Scientist: The target is an RNA-binding protein from the Terrabacteria group, possibly a single domain of it: MQHTMTLQPKPFERIRKGQKTIEMRLYDSKRRQIQPGDTILFTCTASPYDTLTVQVQSLHIFPDFAALYAALPLTACGYTEEELPTASPDDMTQYYTPTQQKQCGVVGIRIVLMKSSCSDRPAQNAISC

The starting nanobody, numbered sequentially, is: QVQLVETGGGLVQAGGSLRLSCAASGNISGILARGWYRQAPGKQRELVAAIRFNGKIIYADSVQGRFTISRDNAKNAVYLQMNSLTPEDTAVYFCNAKLALEENPGNTESYWGQGTQVTVSS

The two are predicted to dock like this:
Amino acid sequence: MQHTMTLQPKPFERIRKGQKTIEMRLYDSKRRQIQPGDTILFTCTASPYDTLTVQVQSLHIFPDFAALYAALPLTACGYTEEELPTASPDDMTQYYTPTQQKQCGVVGIRIVLMKSSCSDRPAQNAISC
Amino acid sequence: QVQLVETGGGLVQAGGSLRLSCAASGNISGILARGWYRQAPGKQRELVAAIRFNGKIIYADSVQGRFTISRDNAKNAVYLQMNSLTPEDTAVYFCNAKLALEENPGNTESYWGQGTQVTVSS
Repeated sequence: MQHTMTLQPKPFERIRKGQKTIEMRLYDSKRRQIQPGDTILFTCTASPYDTLTVQVQSLHIFPDFAALYAALPLTACGYTEEELPTASPDDMTQYYTPTQQKQCGVVGIRIVLMKSSCSDRPAQNAISC
Repeated sequence: QVQLVETGGGLVQAGGSLRLSCAASGNISGILARGWYRQAPGKQRELVAAIRFNGKIIYADSVQGRFTISRDNAKNAVYLQMNSLTPEDTAVYFCNAKLALEENPGNTESYWGQGTQVTVSS
């Protein structure tokens, strides 16, 4: 099964470079459909014809981001080494309330890059990158 | 998209004080942390002090008790009061703002000022 997500340039490039290998999300109804072996198609907001296809390797489920941050390597989640001293699970409250986390749980999705494509051409059904 | 402008650097004798200021302009929605980093010649850039969006303050061990970070939300500014300066504090000081990326959970964007030189003479 293929899933689709949109990323801004920084996380998109970090996945392309193998620097970000864990995607962090609320374990909502959409994410509960993801299985190991599934693929995720990422598109980039600043370059809408650029795509990355990753394969889901494993799912790591936690009651909240405090537990996830204690268990998973934060640089793999997308923090740079310079950002680690200020990193906190409270950062995720910008996206998900504590109530949402308690109700749904949270997930670290381990991914590996399968392919990337770049195109300056409009999205069209005639040509692939 | 966010511009940061530092002021207040300069030359000071050991034991002296300096106050750095950083004004932010542009779209600052979703700030996670604001603060100061420094880079001495031949060293990696390191955190000096930061204020998180919830008001929590972080200091590097080397400046604890000597430096004080503060903010003025109305002026969209952060400040670093540096007291009891030593030659080991000599570095370029960079203002930093970390923002949560819209719709990209767990991802941040960092913005940096151009840096201001602080030189502490013995």

Colleague: All structures and outcomes here are model predictions, untested by experiment.

Scientist: What do L101P and S110N do? In the binder's CDR3, L101 touches target Q8, P11 and Y95, while S110 hydrogen-bonds to target E83.

Colleague: The variant ranks far worse. N110 keeps the E83 bond, but P101 leaves P11, and binder E102 and N104 lose their bonds to Q8. Proline may constrain the loop awkwardly, though neither substitution is isolated.

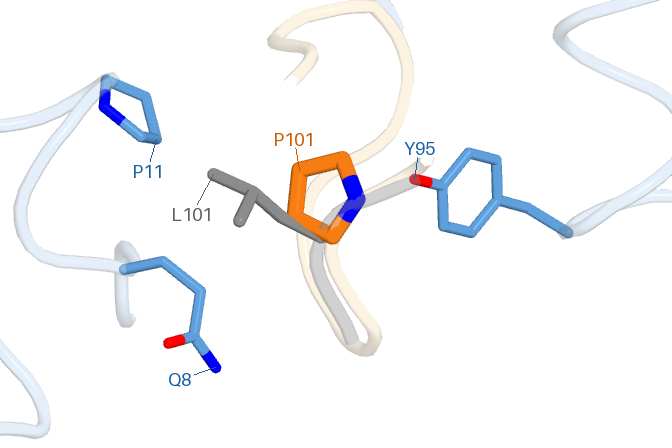
L101P beside target Q8, P11 and Y95, with old side chains gray, new ones orange and target residues blue. In every panel, a dashed line is a polar contact in that particular model; the description keeps to bonds found in a majority of the models.

Scientist: And F53A with N104L? F53, in CDR2, rests against target D90; N104, in CDR3, touches L7 and hydrogen-bonds to Q8 and Y95.

Colleague: The calculation strongly disfavors them and finds no reliable binding position. Losing the aromatic ring, the polar amide or both could be responsible.

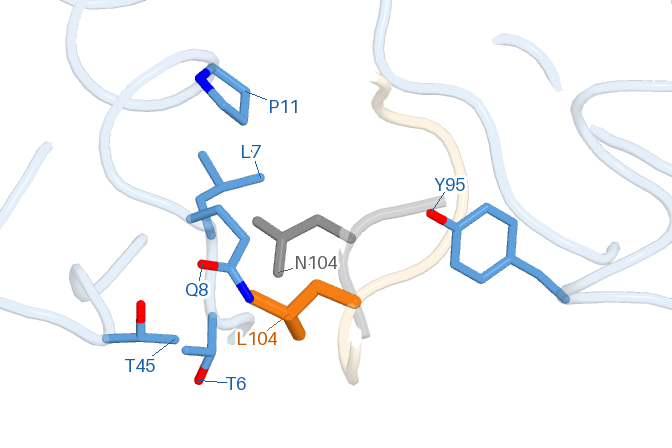
N104L with target L7, Q8 and Y95.

Scientist: What about P105G and N107D? In CDR3, P105 lies against target R25, Y95 and Y96, and N107 meets P11 and Y95.

Colleague: This is a much poorer predicted binder, with no dependable placement. Glycine may loosen the loop, and aspartate may bring charge into unsuitable surroundings.

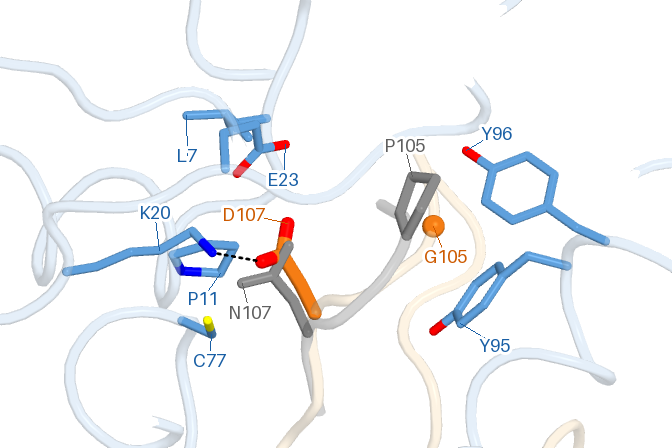
N107D and P105G near target P11, Y95 and Y96.

Scientist: Suppose P105G comes with E102L instead? The backbone of binder E102 hydrogen-bonds to target Q8.

Colleague: That ranks far worse too. L102 only grazes Y95, and G105 makes faint contacts around M24 and Y95. Both glycine variants suffer, suggesting that proline's ring matters.

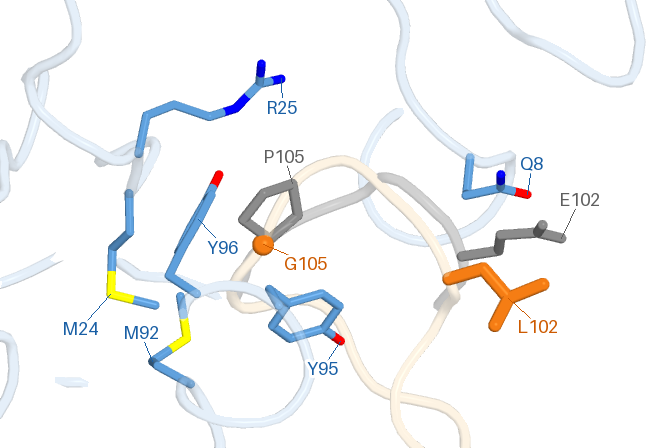
P105G and E102L with target Q8, R25, Y95 and Y96.

Scientist: How do L32Y and P105D fare? L32, in CDR1, sits against target D91 and Q94, and P105 still has its original partners.

Colleague: They are heavily disfavored, and the complex cannot be modelled with confidence. Tyrosine might crowd the target's helix, while aspartate seems a poor match for Y95 and Y96.

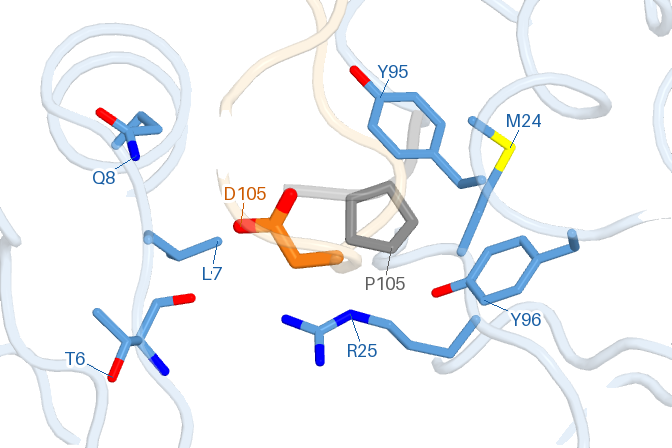
P105D among target R25, Y95 and Y96.

Scientist: Take L101V with E102L, changing the neighboring binder residues that both meet target Q8.

Colleague: This ranks better and becomes the working design. V101 keeps leucine's contacts, L102 brushes Q94 and Y95, and binder N104 trades its Y95 bond for one to T6. Branched valine may steady the loop, but the contacts don't clearly explain the gain. E102L is evidently tolerable here, adding to the suspicion of P105G.

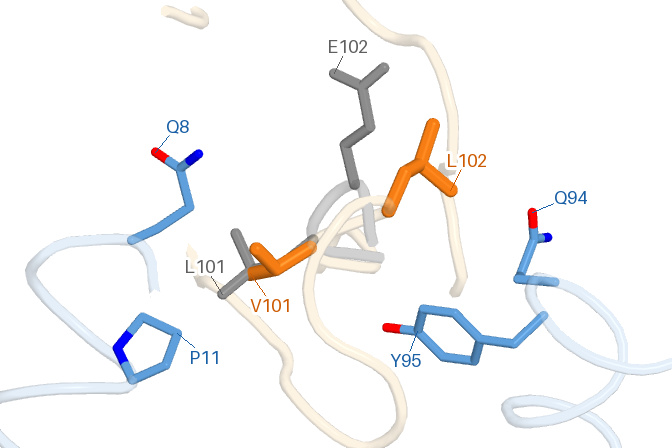
L101V and E102L beside target Q8, P11, Q94 and Y95.

Scientist: What about N104G, G106F and N107S in CDR3? N104 now bonds to the backbone of target T6 and Q8, G106's backbone bonds to K20, and N107 meets P11 and Y95.

Colleague: The calculation favors them, and all three join the working design. F106 nestles among target M24, Y79, D91, M92 and Y95. S107 retains its predecessor's contacts and adds Q8, while G104 makes little contact and P105 shifts toward L7. Filling a largely hydrophobic pocket plausibly helps, though the credit cannot be divided.

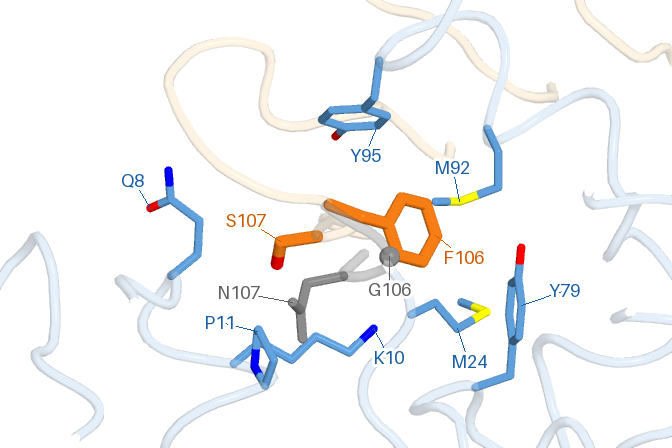
G106F and N107S with target P11, M24, Y79, M92 and Y95.

Scientist: And L32Y, K98H and S110H? L32 adjoins target D91 and Q94. In CDR3, K98 touches E83 and bonds to T86, while S110 skims E83.

Colleague: The result is a far poorer predicted binder with no trustworthy orientation. The rings may be too bulky, and histidine gives up most of lysine's positive charge beside acidic E83.

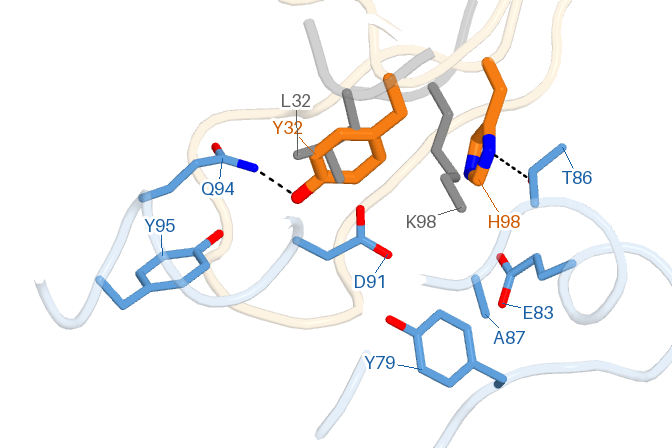
L32Y and K98H near target E83, T86, D91 and Q94.

Scientist: What happens with E103G and T108L, both in CDR3? E103's backbone bonds to target Q8, and T108 bonds to K10 and E83.

Colleague: The variant ranks better, so both carry forward. L108 lies against Y79 and E83, with a backbone bond to K10. G103 has no lasting contact, but binder V101 and P105 gain backbone bonds to Q8. Leucine may extend the hydrophobic patch while glycine lets the loop settle.

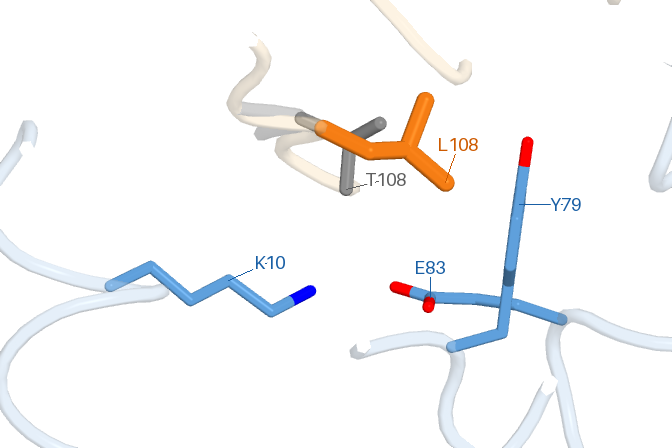
T108L with target K10, Y79 and E83.

Scientist: How about F53G and F106L? F53 touches target D90, and F106 occupies the pocket between M24 and Y95.

Colleague: They are strongly disfavored. G53 loses contact, and L106 keeps M24, Y79 and M92 but misses D91 and Y95. Leucine probably underfills the pocket, although the missing ring at 53 may also count.

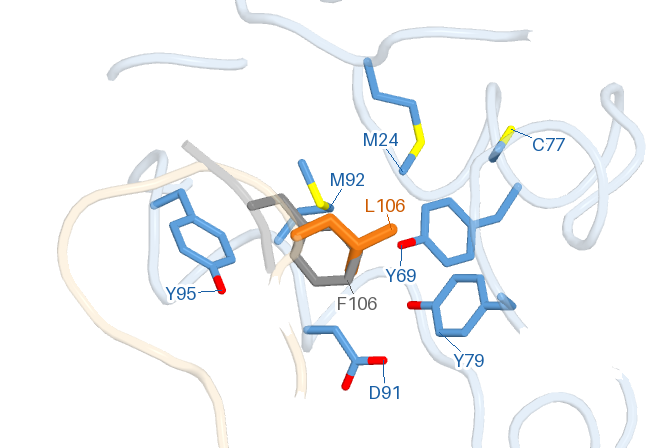
F106L among target M24, Y79, D91, M92 and Y95.

Scientist: And L102F with S107G? Binder L102 leans on target Y95; S107 touches Q8 and P11 and bonds to Y95.

Colleague: The ranking is much worse. G107 keeps only the backbone bond to Y95. Backbone bonds to Q8 move from binder V101 and P105 to F102 and G103, suggesting a less suitable loop arrangement.

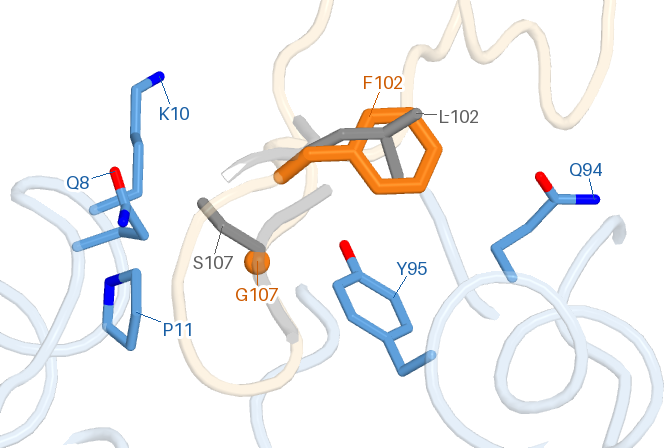
S107G and L102F beside target Q8, P11 and Y95.

Scientist: What do L32F and F53Y give? L32 sits by target D91 and Q94, and F53 by D90.

Colleague: A much poorer predicted binder, whose placement is uncertain. Every aromatic variant at 32 has fared badly, hinting at limited room, but always alongside other substitutions.

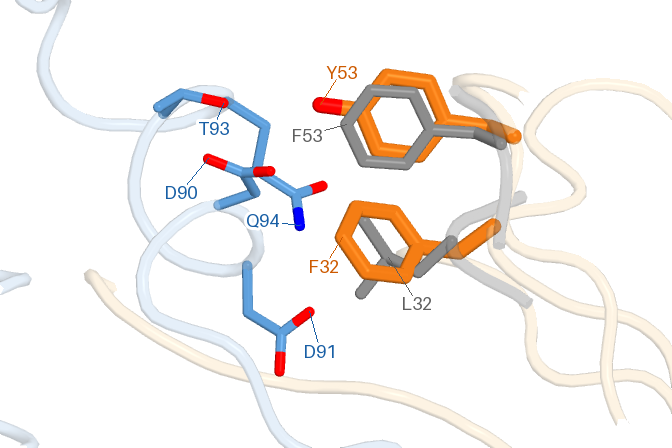
L32F and F53Y near target D90, D91 and Q94.

Scientist: Consider R52K and P105L. In CDR2, R52 bonds to target T86's backbone, touches S88 and forms a salt bridge with D91. P105 now meets T6, L7, Q8 and R25.

Colleague: The calculation disfavors this by a wide margin. K52 preserves the bond and salt bridge but leaves S88. L105 loses R25, and neither it nor V101 bonds to Q8. Charge and hydrophobicity alone may not replace the original shapes.

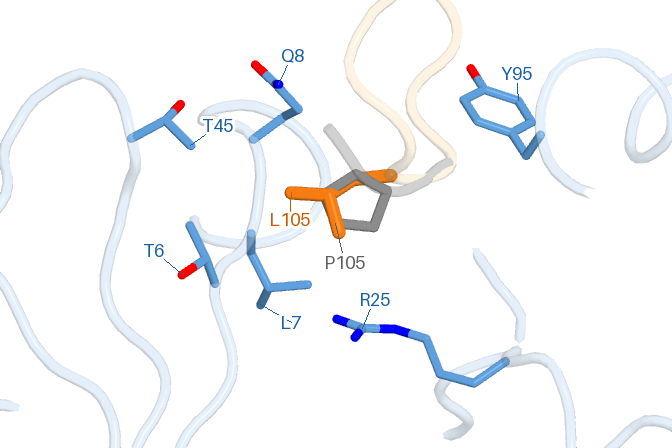
P105L with target T6, L7, Q8 and R25.

Scientist: What about A50S and K98L? A50, in CDR2, just reaches target T86, and K98 lies against E83.

Colleague: That ranks worse, though less drastically. Both new residues keep those contacts, yet binder F53 and N54 lose D90, and I58 loses T86. Removing a positive charge near E83 may hurt, but the CDR2 losses have no obvious explanation.

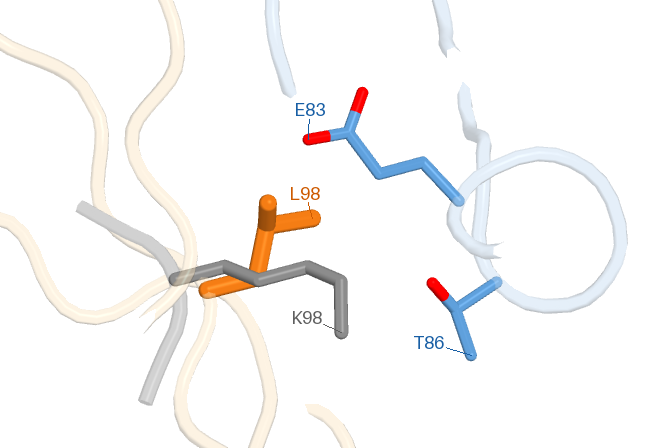
K98L beside target E83 and T86.

Scientist: And R52N with L102H? R52 holds the salt bridge to target D91, and L102 touches Y95.

Colleague: This is a far poorer predicted binder, and no convincing complex emerges. Short, neutral asparagine cannot form that salt bridge, a plausible cost, though histidine may contribute.

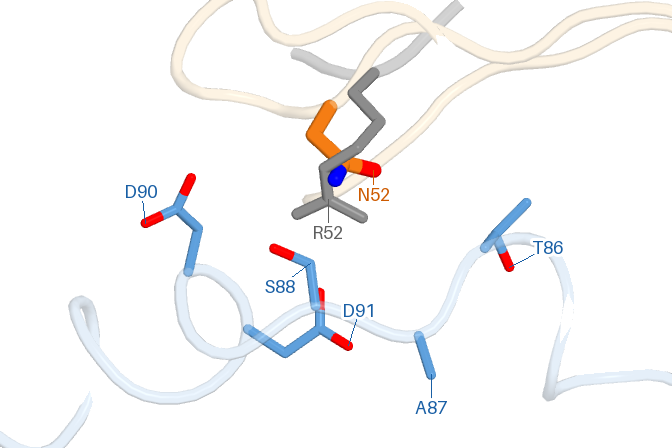
R52N near target T86, S88 and D91.

Scientist: How do L32K and F106M compare? L32 contacts target D91 and Q94, and F106 sits in its pocket.

Colleague: They rank far worse. K32 keeps its neighbors and adds a bond to D90's backbone, but M106, like leucine, misses D91 and Y95. That repeated loss suggests the pocket suits a broad aromatic ring.

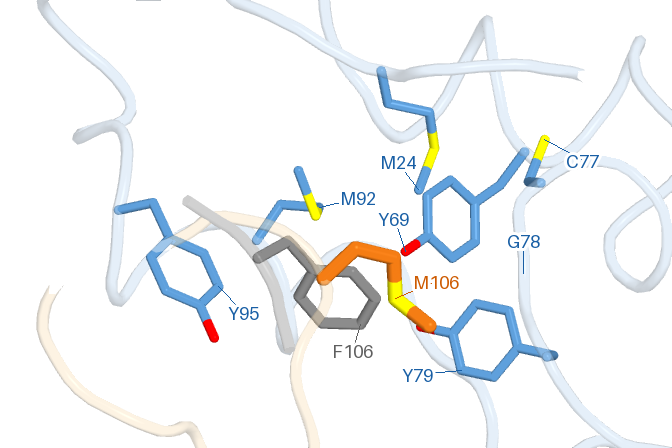
F106M among target M24, Y79, M92 and Y95.

Scientist: Which design is best overall?

Colleague: The working design carrying L101V, E102L, E103G, N104G, G106F, N107S and T108L. It ranks far better than the start, with a confidently predicted interface: QVQLVETGGGLVQAGGSLRLSCAASGNISGILARGWYRQAPGKQRELVAAIRFNGKIIYADSVQGRFTISRDNAKNAVYLQMNSLTPEDTAVYFCNAKLAVLGGPFSLESYWGQGTQVTVSS

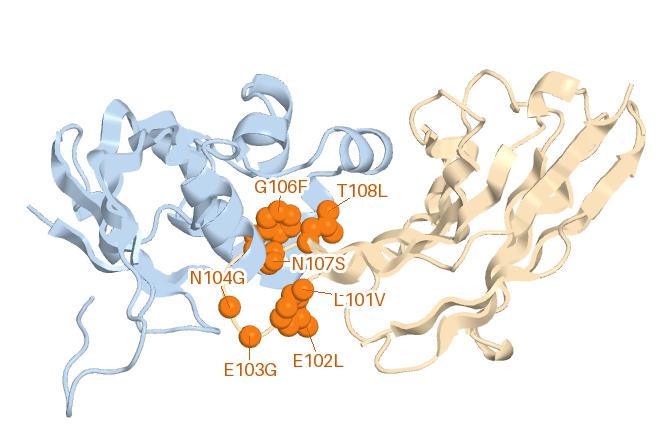
The final complex, with the target pale blue, the binder pale orange and substituted side chains as orange spheres.

Scientist: So what does this target want from a binder?

Colleague: The predictions favor a CDR3 with aromatic F106 among target M24, Y79, M92 and Y95, and hydrophobic L108 beside Y79. V101, P105 and small, polar S107 supply backbone bonds to Q8 or Y95, with L102 against Y95 and flexible glycines at 103 and 104.

The target's acidic face appears to suit positive partners: binder R52 for D91, framework R45 for E82, and K98 near E83. Binder L32, F53 and N54 cover the D90 to Q94 stretch. Framework Y37 and W112 also meet E82, and L47 and I58 meet T86, though none of the framework contacts was varied.

The calculations argue against aromatics at 32, proline at 101, smaller residues at 53 or 106, and replacing R52, K98 or P105. Because substitutions always come in groups, each preference remains an inference.